Q: What chemical problem does this site pose to a binder? The target is the STAS domain protein from Planctomycetaceae, and the binder to be improved is a nanobody.
Target sequence: MPVAPQITNLDQATVVALGPDYKNITEEIVGSASNVLMTAAANEQPNLVLDFADIEFFGSSFIEVLFRVWKRLQQRGGRFALANVSTYCHEVLKTTHLDSIWPVCATVDDAARVLKTPV
Starting nanobody: QVQLVESGGGLVQAGDSLRLSCAASGRTYSYPSIGWFRQALGKEREFVAVITWGGGDTYYTDSVKGRFTISRDNAKNTVYLQMNSLKPEDTAVYYCARADFSGAGLLRNPNYYYYWGQGTQVTVSS

Structure prediction before any mutation:
Amino acid sequence: MPVAPQITNLDQATVVALGPDYKNITEEIVGSASNVLMTAAANEQPNLVLDFADIEFFGSSFIEVLFRVWKRLQQRGGRFALANVSTYCHEVLKTTHLDSIWPVCATVDDAARVLKTPV
Amino acid sequence: QVQLVESGGGLVQAGDSLRLSCAASGRTYSYPSIGWFRQALGKEREFVAVITWGGGDTYYTDSVKGRFTISRDNAKNTVYLQMNSLKPEDTAVYYCARADFSGAGLLRNPNYYYYWGQGTQVTVSS
Repeated sequence: MPVAPQITNLDQATVVALGPDYKNITEEIVGSASNVLMTAAANEQPNLVLDFADIEFFGSSFIEVLFRVWKRLQQRGGRFALANVSTYCHEVLKTTHLDSIWPVCATVDDAARVLKTPV
Repeated sequence: QVQLVESGGGLVQAGDSLRLSCAASGRTYSYPSIGWFRQALGKEREFVAVITWGGGDTYYTDSVKGRFTISRDNAKNTVYLQMNSLKPEDTAVYYCARADFSGAGLLRNPNYYYYWGQGTQVTVSS
């Protein structure tokens, strides 16, 4: 049975885990990933954590999705953080300088704590 | 529970060097971002330097570039701040702090650091 994306509501953030079907975020599935994330970005809680635990690869189209999500959150006074990022995905974020925009955290709990702290 | 302990402060003369240590205990499997901040008497706490989680990139405030070097010994779970060519203006209480994320543009803001040491005094006489 496929595992659907999970949206979990914490006090300080909405957490999205896309699940194992999103291991490689290709052009064929980037649209469904976008739909999940944009739905979560409309949640009452304006802070969002994307859990990267199942994500092993993503391309530039997914980066565009992340920017759209971030912009939606900002319009609502919310913030965006990434958690459980693999070494490979982290190097991609560093190369594109996205880790200077979004906190990249070891765990979901760390990310939620970072988003709780006013800045 | 994460604990941070600074050491290595003291009284020195202008032009001298000191090395501060920040020893961390608790969660040791993700190499945290460790920042150094300082607070002079009557002033706000200011960013000095950070070594980031993951890649170990280093960043400095402009007034210390070329004089201060931050480094990490992962085996000892300790971060060092080597302070060369000290000036009276460097006199402050120095704090180390821990953030469990990377991203140097964000790590200059002390509000991103959840865990703080109690500080070590550095006094530089002219």

A: The site asks for two kinds of chemistry at once. Part of it is nonpolar: the loop stretch P103, V104, C105 and A106, with V114 and V119 close to hand. Around that lie charges of both signs, with K94 and R113 positive and E91, D99 and D110 negative. A binder has to cover the greasy part without burying unpaired polar groups, and match each charge with its opposite. Structures here are computed, and so is every judgement of whether a change helps, harms or preserves binding; nothing is measured. Both chains are numbered sequentially as shown, not by an antibody scheme.

In the starting model, W53 in the nanobody's CDR2 covers target H90, V104, C105 and A106, while D57 forms a salt bridge with target K94. The long CDR3 does most of the rest. Its D100 pairs with target R113 but also sits near the like-charged D110, S102 hydrogen-bonds to target H90, and Y112 rests on V114 and V119.

Q: Take a variant with G54L in CDR2 and F101D, G103R and L106F in CDR3. In the parent, F101 packs against target P103, C105 and V114, and L106 against P103; G54 and G103 only graze H90 and D99. How would these replacements change the predicted engagement with the target?

A: They are predicted to weaken it. The model no longer settles on a dependable placement, so no new contacts can be read, and the parent stays. F101D may contribute, since it puts a charge where an aromatic ring met nonpolar residues, but the replacements come together and none can be singled out.

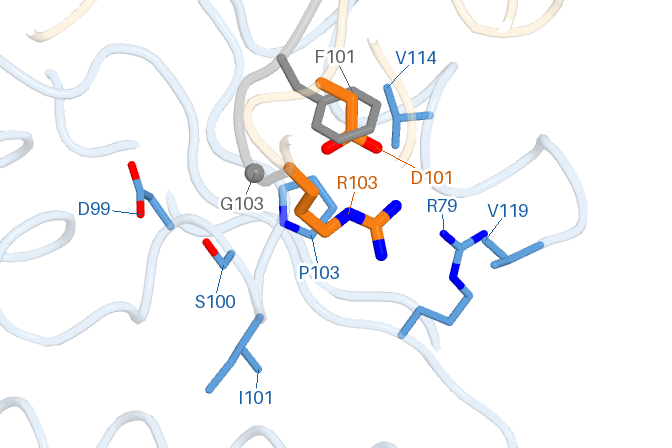
The binder's F101D and G103R, with old side chains in gray, new ones in orange and target residues, among them D99, P103 and V114, in blue. Only one of the repeated predictions is pictured each time, with dashes for its possible hydrogen bonds; a bond that most other predictions lack is treated as absent in the text.

Q: Y115, late in CDR3, makes only a glancing contact with target R113. Does Y115F make the predicted association less stable?

A: No, the predicted stability is about the same, and the parent is kept. F115 has no lasting contact with the target, and D100 elsewhere in the loop no longer packs on target D110. The old contact was so slight that losing it probably costs little.

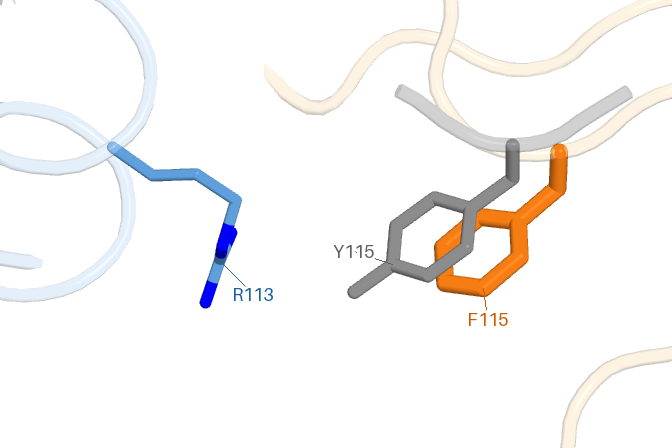
The binder's Y115F beside target R113.

Q: Y115D puts an acid at that same position, near the positive R113. Might this variant be expected to bind the target more poorly?

A: No; similar binding is expected, and the parent stands. One might hope for a salt bridge, but D115 makes no steady contact with the target. Opposite charge seems to bring little when the side chain does not engage its partner.

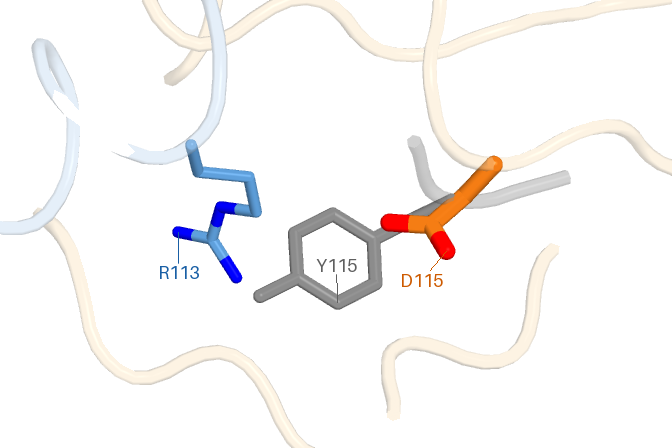
The binder's Y115D beside target R113.

Q: Y115R reverses the charge, so that arginine now faces the neighborhood of target R113 in place of the grazing tyrosine. Give a verdict on the prediction: tighter, looser or same binding?

A: Same, as predicted, so Y115 remains in the parent. R115 has no steady contact either, which probably explains why the like charge does no visible harm.

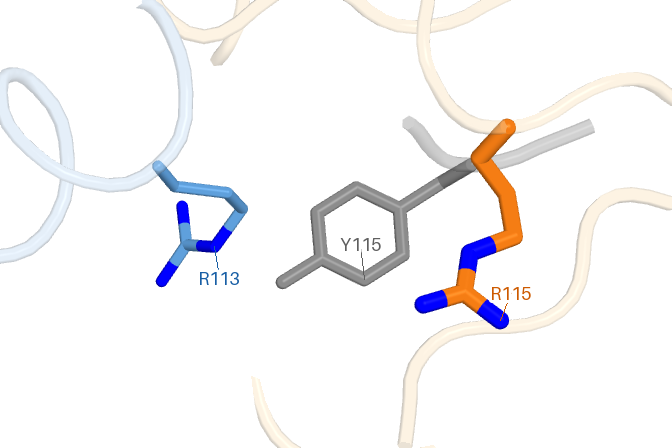
The binder's Y115R beside target R113.

Q: The next variant combines R27G in CDR1 with G103V, L106K and Y115M in CDR3. In the parent, R27 has no steady target contact, G103 and Y115 barely reach D99 and R113, and L106 packs on P103. How would the set change predicted engagement?

A: It is predicted to weaken engagement, and none of the set is carried forward. The placement is again too uncertain for contacts to be read. L106K is a reasonable suspect, because it swaps a nonpolar side chain resting on a proline for a charged one, but this variant cannot separate it from its companions.

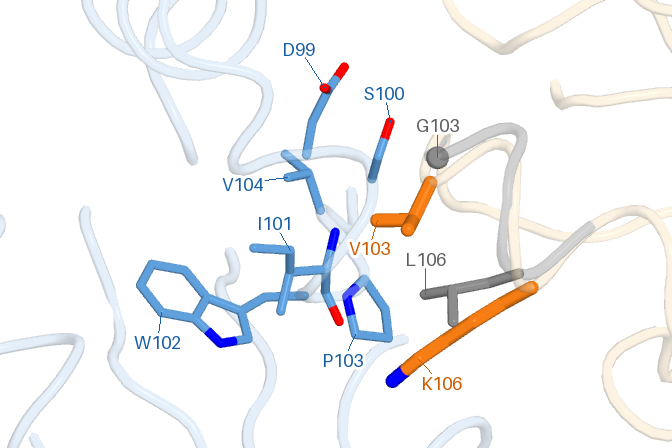
The binder's L106K and G103V, with the variant laid onto the earlier design's pose, near target D99, S100 and P103.

Q: Now F101 changes alone. It sits in CDR3 against target P103, C105 and V114, and F101Q replaces the ring with a polar, uncharged side chain. Does that make the predicted association less stable?

A: Yes, the association is predicted to become less stable, and F101 stays. The model loses its dependable placement, so there are no contacts to compare. Here the loss does belong to a single replacement. The likely reason is polarity: an amide is a poor match for a nonpolar patch.

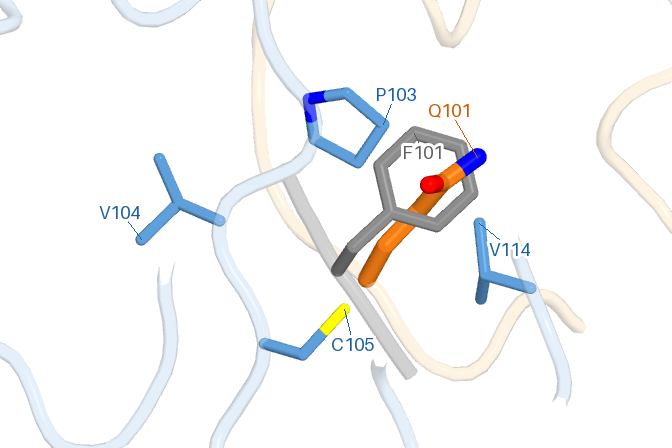
The binder's F101Q near target P103, V104, C105 and V114.

Q: Y114, near the end of CDR3, packs on target R113. Y114F keeps the ring and removes the hydroxyl. Might this variant be expected to bind more poorly?

A: No; it is predicted to bind better, and F114 enters the parent. The ring still packs on R113. Elsewhere, D100 gains a backbone-to-backbone hydrogen bond with target A106 and the Y112 side chain hydrogen-bonds to the backbone of P118, while the salt bridge between D100 and R113 disappears. The old hydroxyl had no evident partner in the target, so shedding it may simply make the ring cheaper to bury.

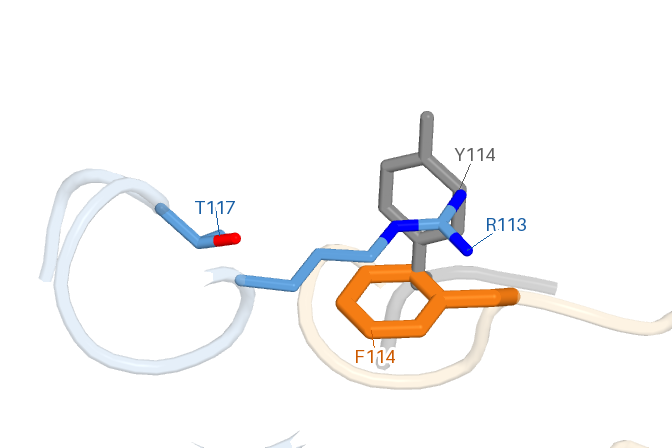
The binder's Y114F near target R113 and T117.

Q: With F114 in place, F101 is tried again, this time as F101I: still nonpolar, but smaller and no longer aromatic. The phenylalanine packs on target P103, C105 and V114. Tighter, looser or same predicted binding?

A: Tighter, by prediction, so I101 joins the parent. It keeps P103 and V114 but gives up C105. Around it, D100 regains its salt bridge with R113, S102 hydrogen-bonds to H90, and the backbone of G105 hydrogen-bonds to S100. In exchange, D100 loses its backbone link to A106, and Y112 loses hydrogen bonds to R79 and to the backbone of T117. A compact nonpolar side chain appears to suit this patch and may let the rest of the loop settle differently.

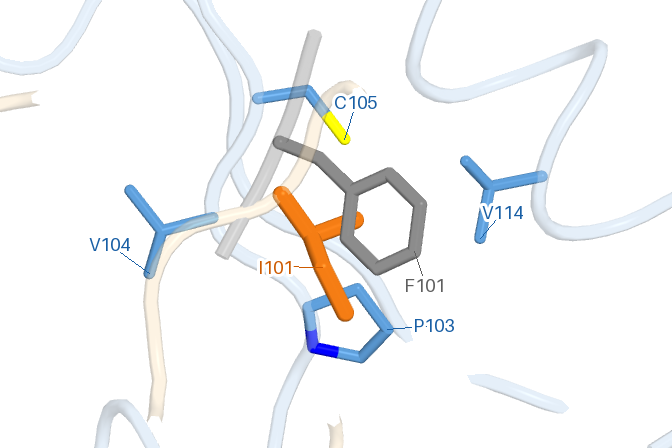
The binder's F101I near target P103, V104, C105 and V114.

Q: CDR1 comes next, with Y29F, Y31H, P32A and I34M together. None of the old residues has a steady contact with the target. How would the set change predicted engagement?

A: It is predicted to strengthen engagement, and the whole set is carried forward. Only H31 gains a contact, packing on target A106; F29, A32 and M34 still have none. The backbone hydrogen bond from G105 to S100 is lost. The new contact of H31 is a plausible contributor, but the gain belongs to the set, and the others might act by reshaping the loop.

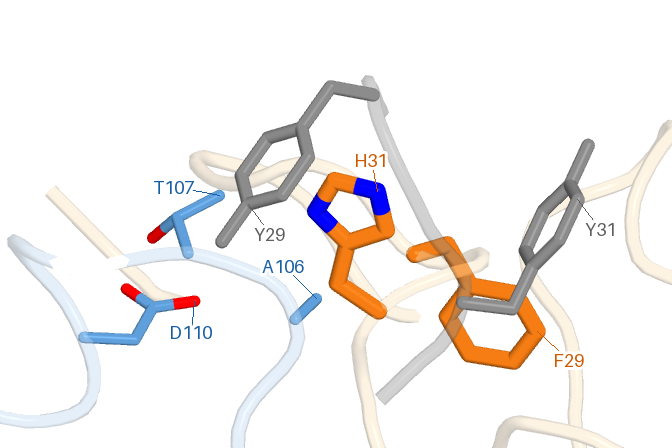
The binder's Y31H and Y29F near target A106, T107 and D110, with the old binder laid onto the new pose.

Q: D100 in CDR3 forms a salt bridge with target R113, yet it also packs on D110, a like charge. D100N keeps nearly the same size and removes the charge. Does it make the predicted association less stable?

A: Yes, it is predicted to become less stable, so D100 is retained. N100 still packs on D110 but has lost the salt bridge with R113. Attraction to the arginine seems to be worth more than relief from the nearby acid.

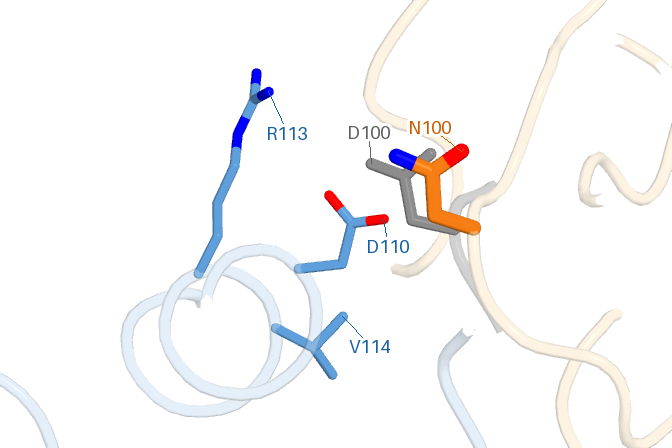
The binder's D100N near target D110, R113 and V114.

Q: I101 now packs on target P103 and V114. I101L has the same atoms arranged in a different shape. Might this variant be expected to bind more poorly?

A: No; predicted binding is similar, and I101 stays. L101 keeps P103 but not V114. The W53 side chain gains a hydrogen bond to the backbone of V104, while S102 loses its hydrogen bond to H90. Both side chains are nonpolar and equal in size, which probably accounts for the even result.

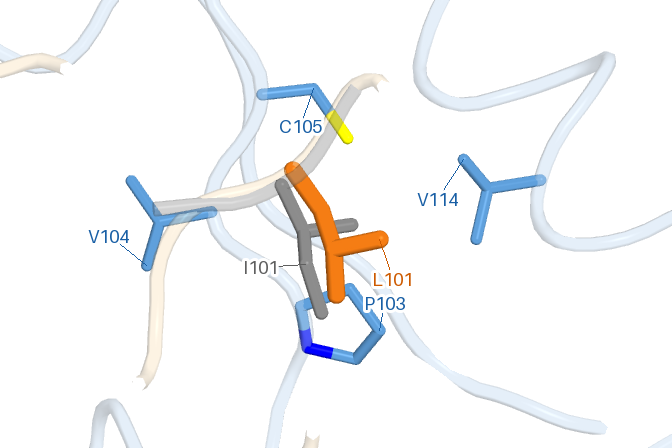
The binder's I101L near target P103, V104, C105 and V114.

Q: D57 in CDR2 holds a salt bridge with target K94. D57E keeps the negative charge on a longer side chain. Is the predicted binding tighter, looser or the same?

A: The same, as predicted, and D57 remains. That is not what the contacts suggest: E57 loses the salt bridge and lies close to D99, a like charge. I101 does gain packing on target C105, but whether that makes up the difference is unclear.

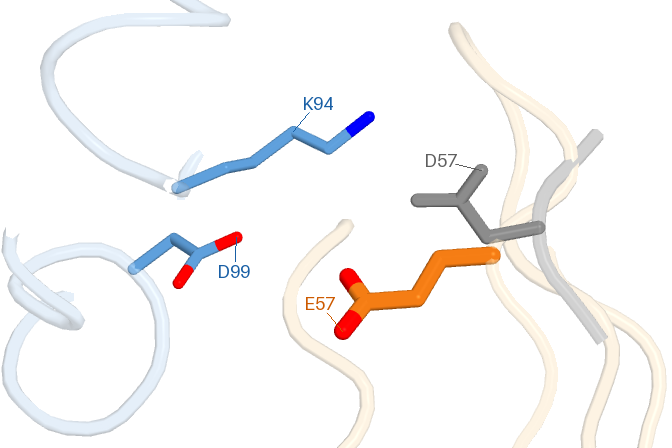
The binder's D57E near target K94 and D99.

Q: L106, in the middle of CDR3, packs on target S100 and P103. L106Y offers a larger, aromatic side chain with a hydroxyl. How would it change predicted engagement?

A: It is predicted to weaken engagement, so L106 stays, even though Y106 itself looks busy. It packs on target I101, W102 and P103 and hydrogen-bonds to the backbone of that I101. Y112 also gains a hydrogen bond to R79 and packing on T117, and D100 regains its backbone link to A106. But D100 loses its salt bridge with R113, and H31 leaves A106. R27 also moves away from the like-charged R113, which should be no loss. The extra bulk may gain local contacts at the expense of others.

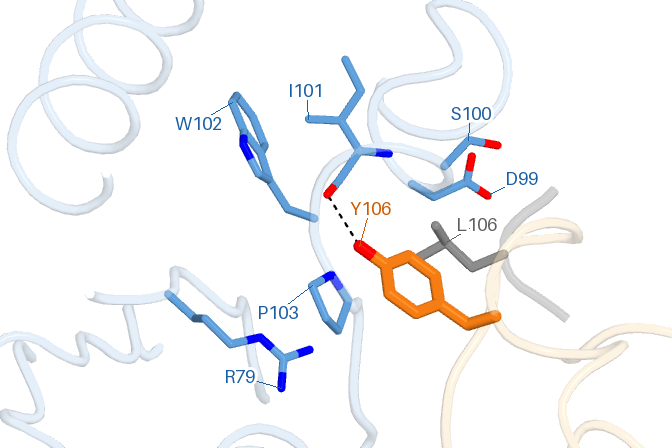
The binder's L106Y near target S100, I101, W102 and P103.

Q: G55 in CDR2 has no side chain and no steady contact with the target. G55H adds an aromatic ring that can also hydrogen-bond. Does it make the predicted association less stable?

A: No, the association is predicted to become more stable, and H55 enters the parent. It packs on target H90 and hydrogen-bonds to E91. W53 also gains a hydrogen bond to the backbone of V104, and the backbone of G105 bonds to S100 again. The likely reason is that a polar side chain now engages a polar edge of the site that glycine left unused.

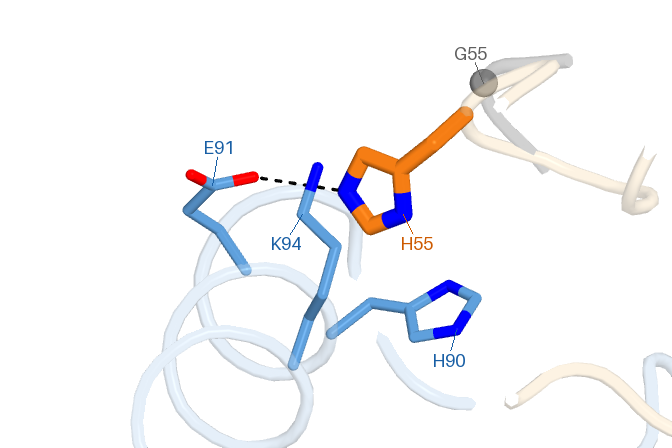
The binder's G55H near target H90, E91 and K94.

Q: H55N keeps position 55 polar but makes it smaller, in place of a histidine that packs on target H90 and hydrogen-bonds to E91. Might the variant be expected to bind more poorly?

A: No; similar binding is predicted, and H55 stays. N55 only brushes E91 and K94, so the contacts would have suggested a loss, and they do not explain why none is predicted.

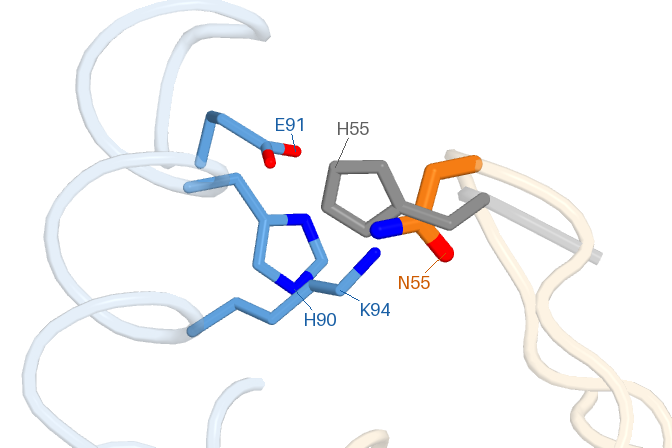
The binder's H55N near target H90, E91 and K94.

Q: Back to L106, which packs on target S100 and P103. L106I is as mild a swap as leucine allows. Tighter, looser or same predicted binding?

A: Looser, and by a large margin in the prediction; L106 is kept. I106 still packs on S100 and P103, and the only listed loss is Y112's packing on V114. That hardly explains so large a drop. Size and polarity are unchanged, so the branched shape of isoleucine is the natural suspect, but no more than that.

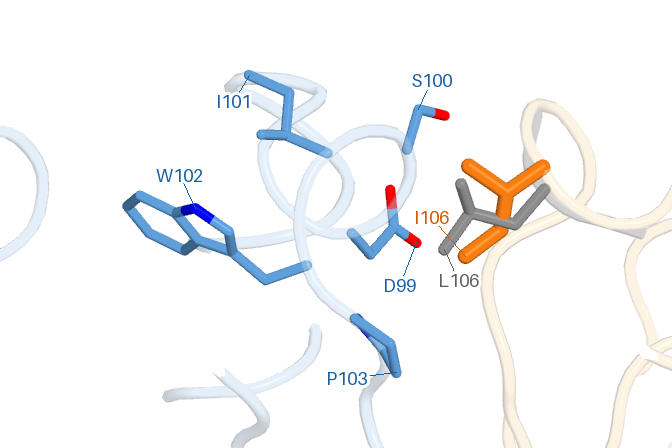
The binder's L106I near target S100, W102 and P103.

Q: H55Q offers position 55 a longer amide in place of the histidine's contacts with H90 and E91. How would it change predicted engagement?

A: It is predicted to leave engagement unchanged, and H55 remains. Q55 packs on H90 and hydrogen-bonds to both E91 and K94. Like histidine, it is polar and long enough to reach this edge, which fits the even result.

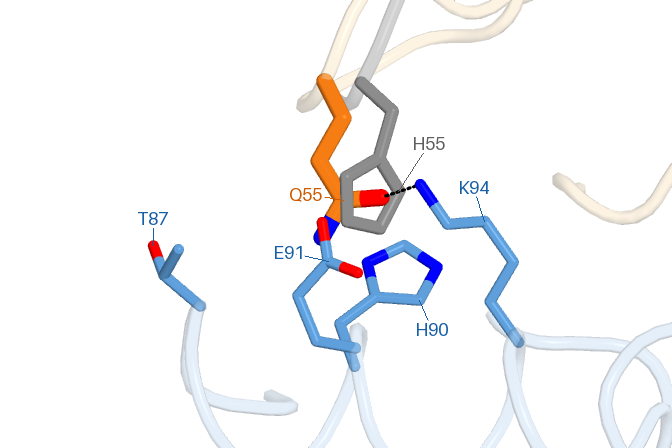
The binder's H55Q near target H90, E91 and K94.

Q: The next variant joins D57R in CDR2 to A104P, N111H and Y112F in CDR3. In the parent, D57 packs on and forms a salt bridge with target K94, A104 grazes S100, N111 packs on V119, and Y112 packs on V114 and V119. Does the set make the predicted association less stable?

A: Yes, much less stable by prediction, and none of it is carried forward. R57 still packs on K94 but now pairs with D99; H111 and F112 keep their predecessors' packing, and P104 has no steady contact. F114 gains packing on R113. W53, however, loses both its packing on V104 and its hydrogen bond to that residue's backbone, and G105 loses its backbone bond to S100. Setting arginine against K94 may hurt, but the blame cannot be divided.

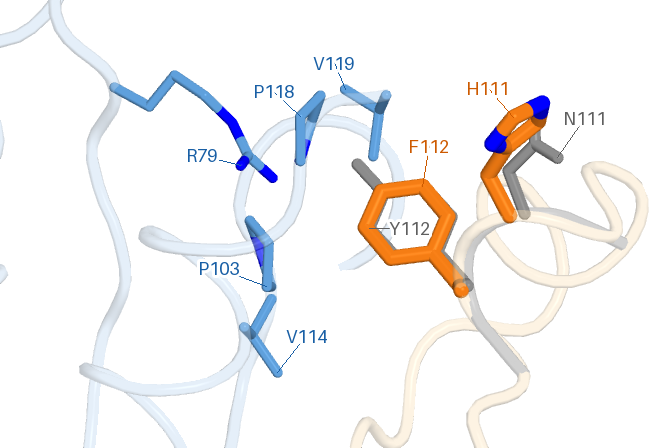
The binder's Y112F and N111H near target V114, P118 and V119.

Q: Which design stands as the overall best?

A: It is the parent that gained H55, and it is predicted to bind far better than the starting nanobody. It carries Y29F, Y31H, P32A, I34M, G55H, F101I and Y114F.
Final nanobody: QVQLVESGGGLVQAGDSLRLSCAASGRTFSHASMGWFRQALGKEREFVAVITWGHGDTYYTDSVKGRFTISRDNAKNTVYLQMNSLKPEDTAVYYCARADISGAGLLRNPNYYFYWGQGTQVTVSS

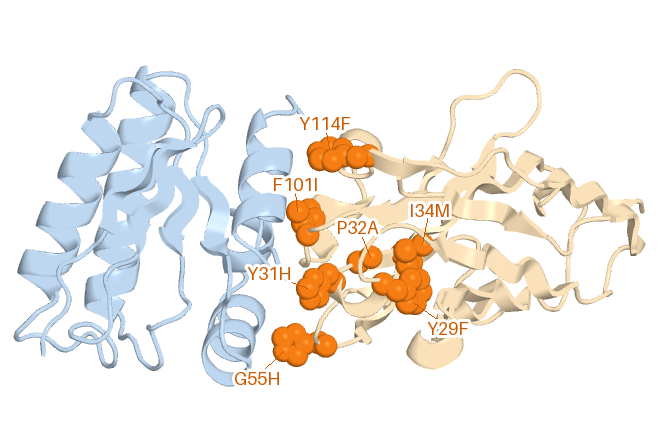
The whole final complex, with the target in pale blue, the binder in pale orange and the side chains that differ from the start as orange spheres.

Q: What, then, does this target want from a binder?

A: The predictions favor a nonpolar core with well-placed charge and polarity around it. At binder position 101, facing target P103 and V114, they favor a compact aliphatic side chain: isoleucine improves on phenylalanine, leucine does about as well, and glutamine is worse. Aspartate there appears only in a losing group. Position 106, against S100 and P103, favors leucine itself. Tyrosine is worse, isoleucine far worse for reasons the contacts leave open, and lysine fails only in company.

Position 100 favors a full negative charge for R113, since asparagine falls short. Position 57, facing K94, accepts either acid; arginine there is suspect but was never isolated. Position 114 favors a ring without a hydroxyl. Position 55 favors a polar side chain over glycine, and histidine, asparagine and glutamine are predicted to perform alike. The CDR1 set helps as a whole, with H31 on A106 its only visible contact.

W53, which covers H90 and V104 to A106, is never varied, so its importance is inferred from its contacts alone. Y112 packs on V114 and V119, but its one replacement came in a group. Position 115 tolerates phenylalanine, aspartate or arginine, so it offers little to gain at the interface, though it may leave room to tune other properties.

What the predictions advise against is polarity at 101, any of the tested changes at 106, and loss of the charge at 100. They also caution against judging a replacement by its own contacts alone: Y106 gains contacts in a weaker design, while N55 loses them at no predicted cost.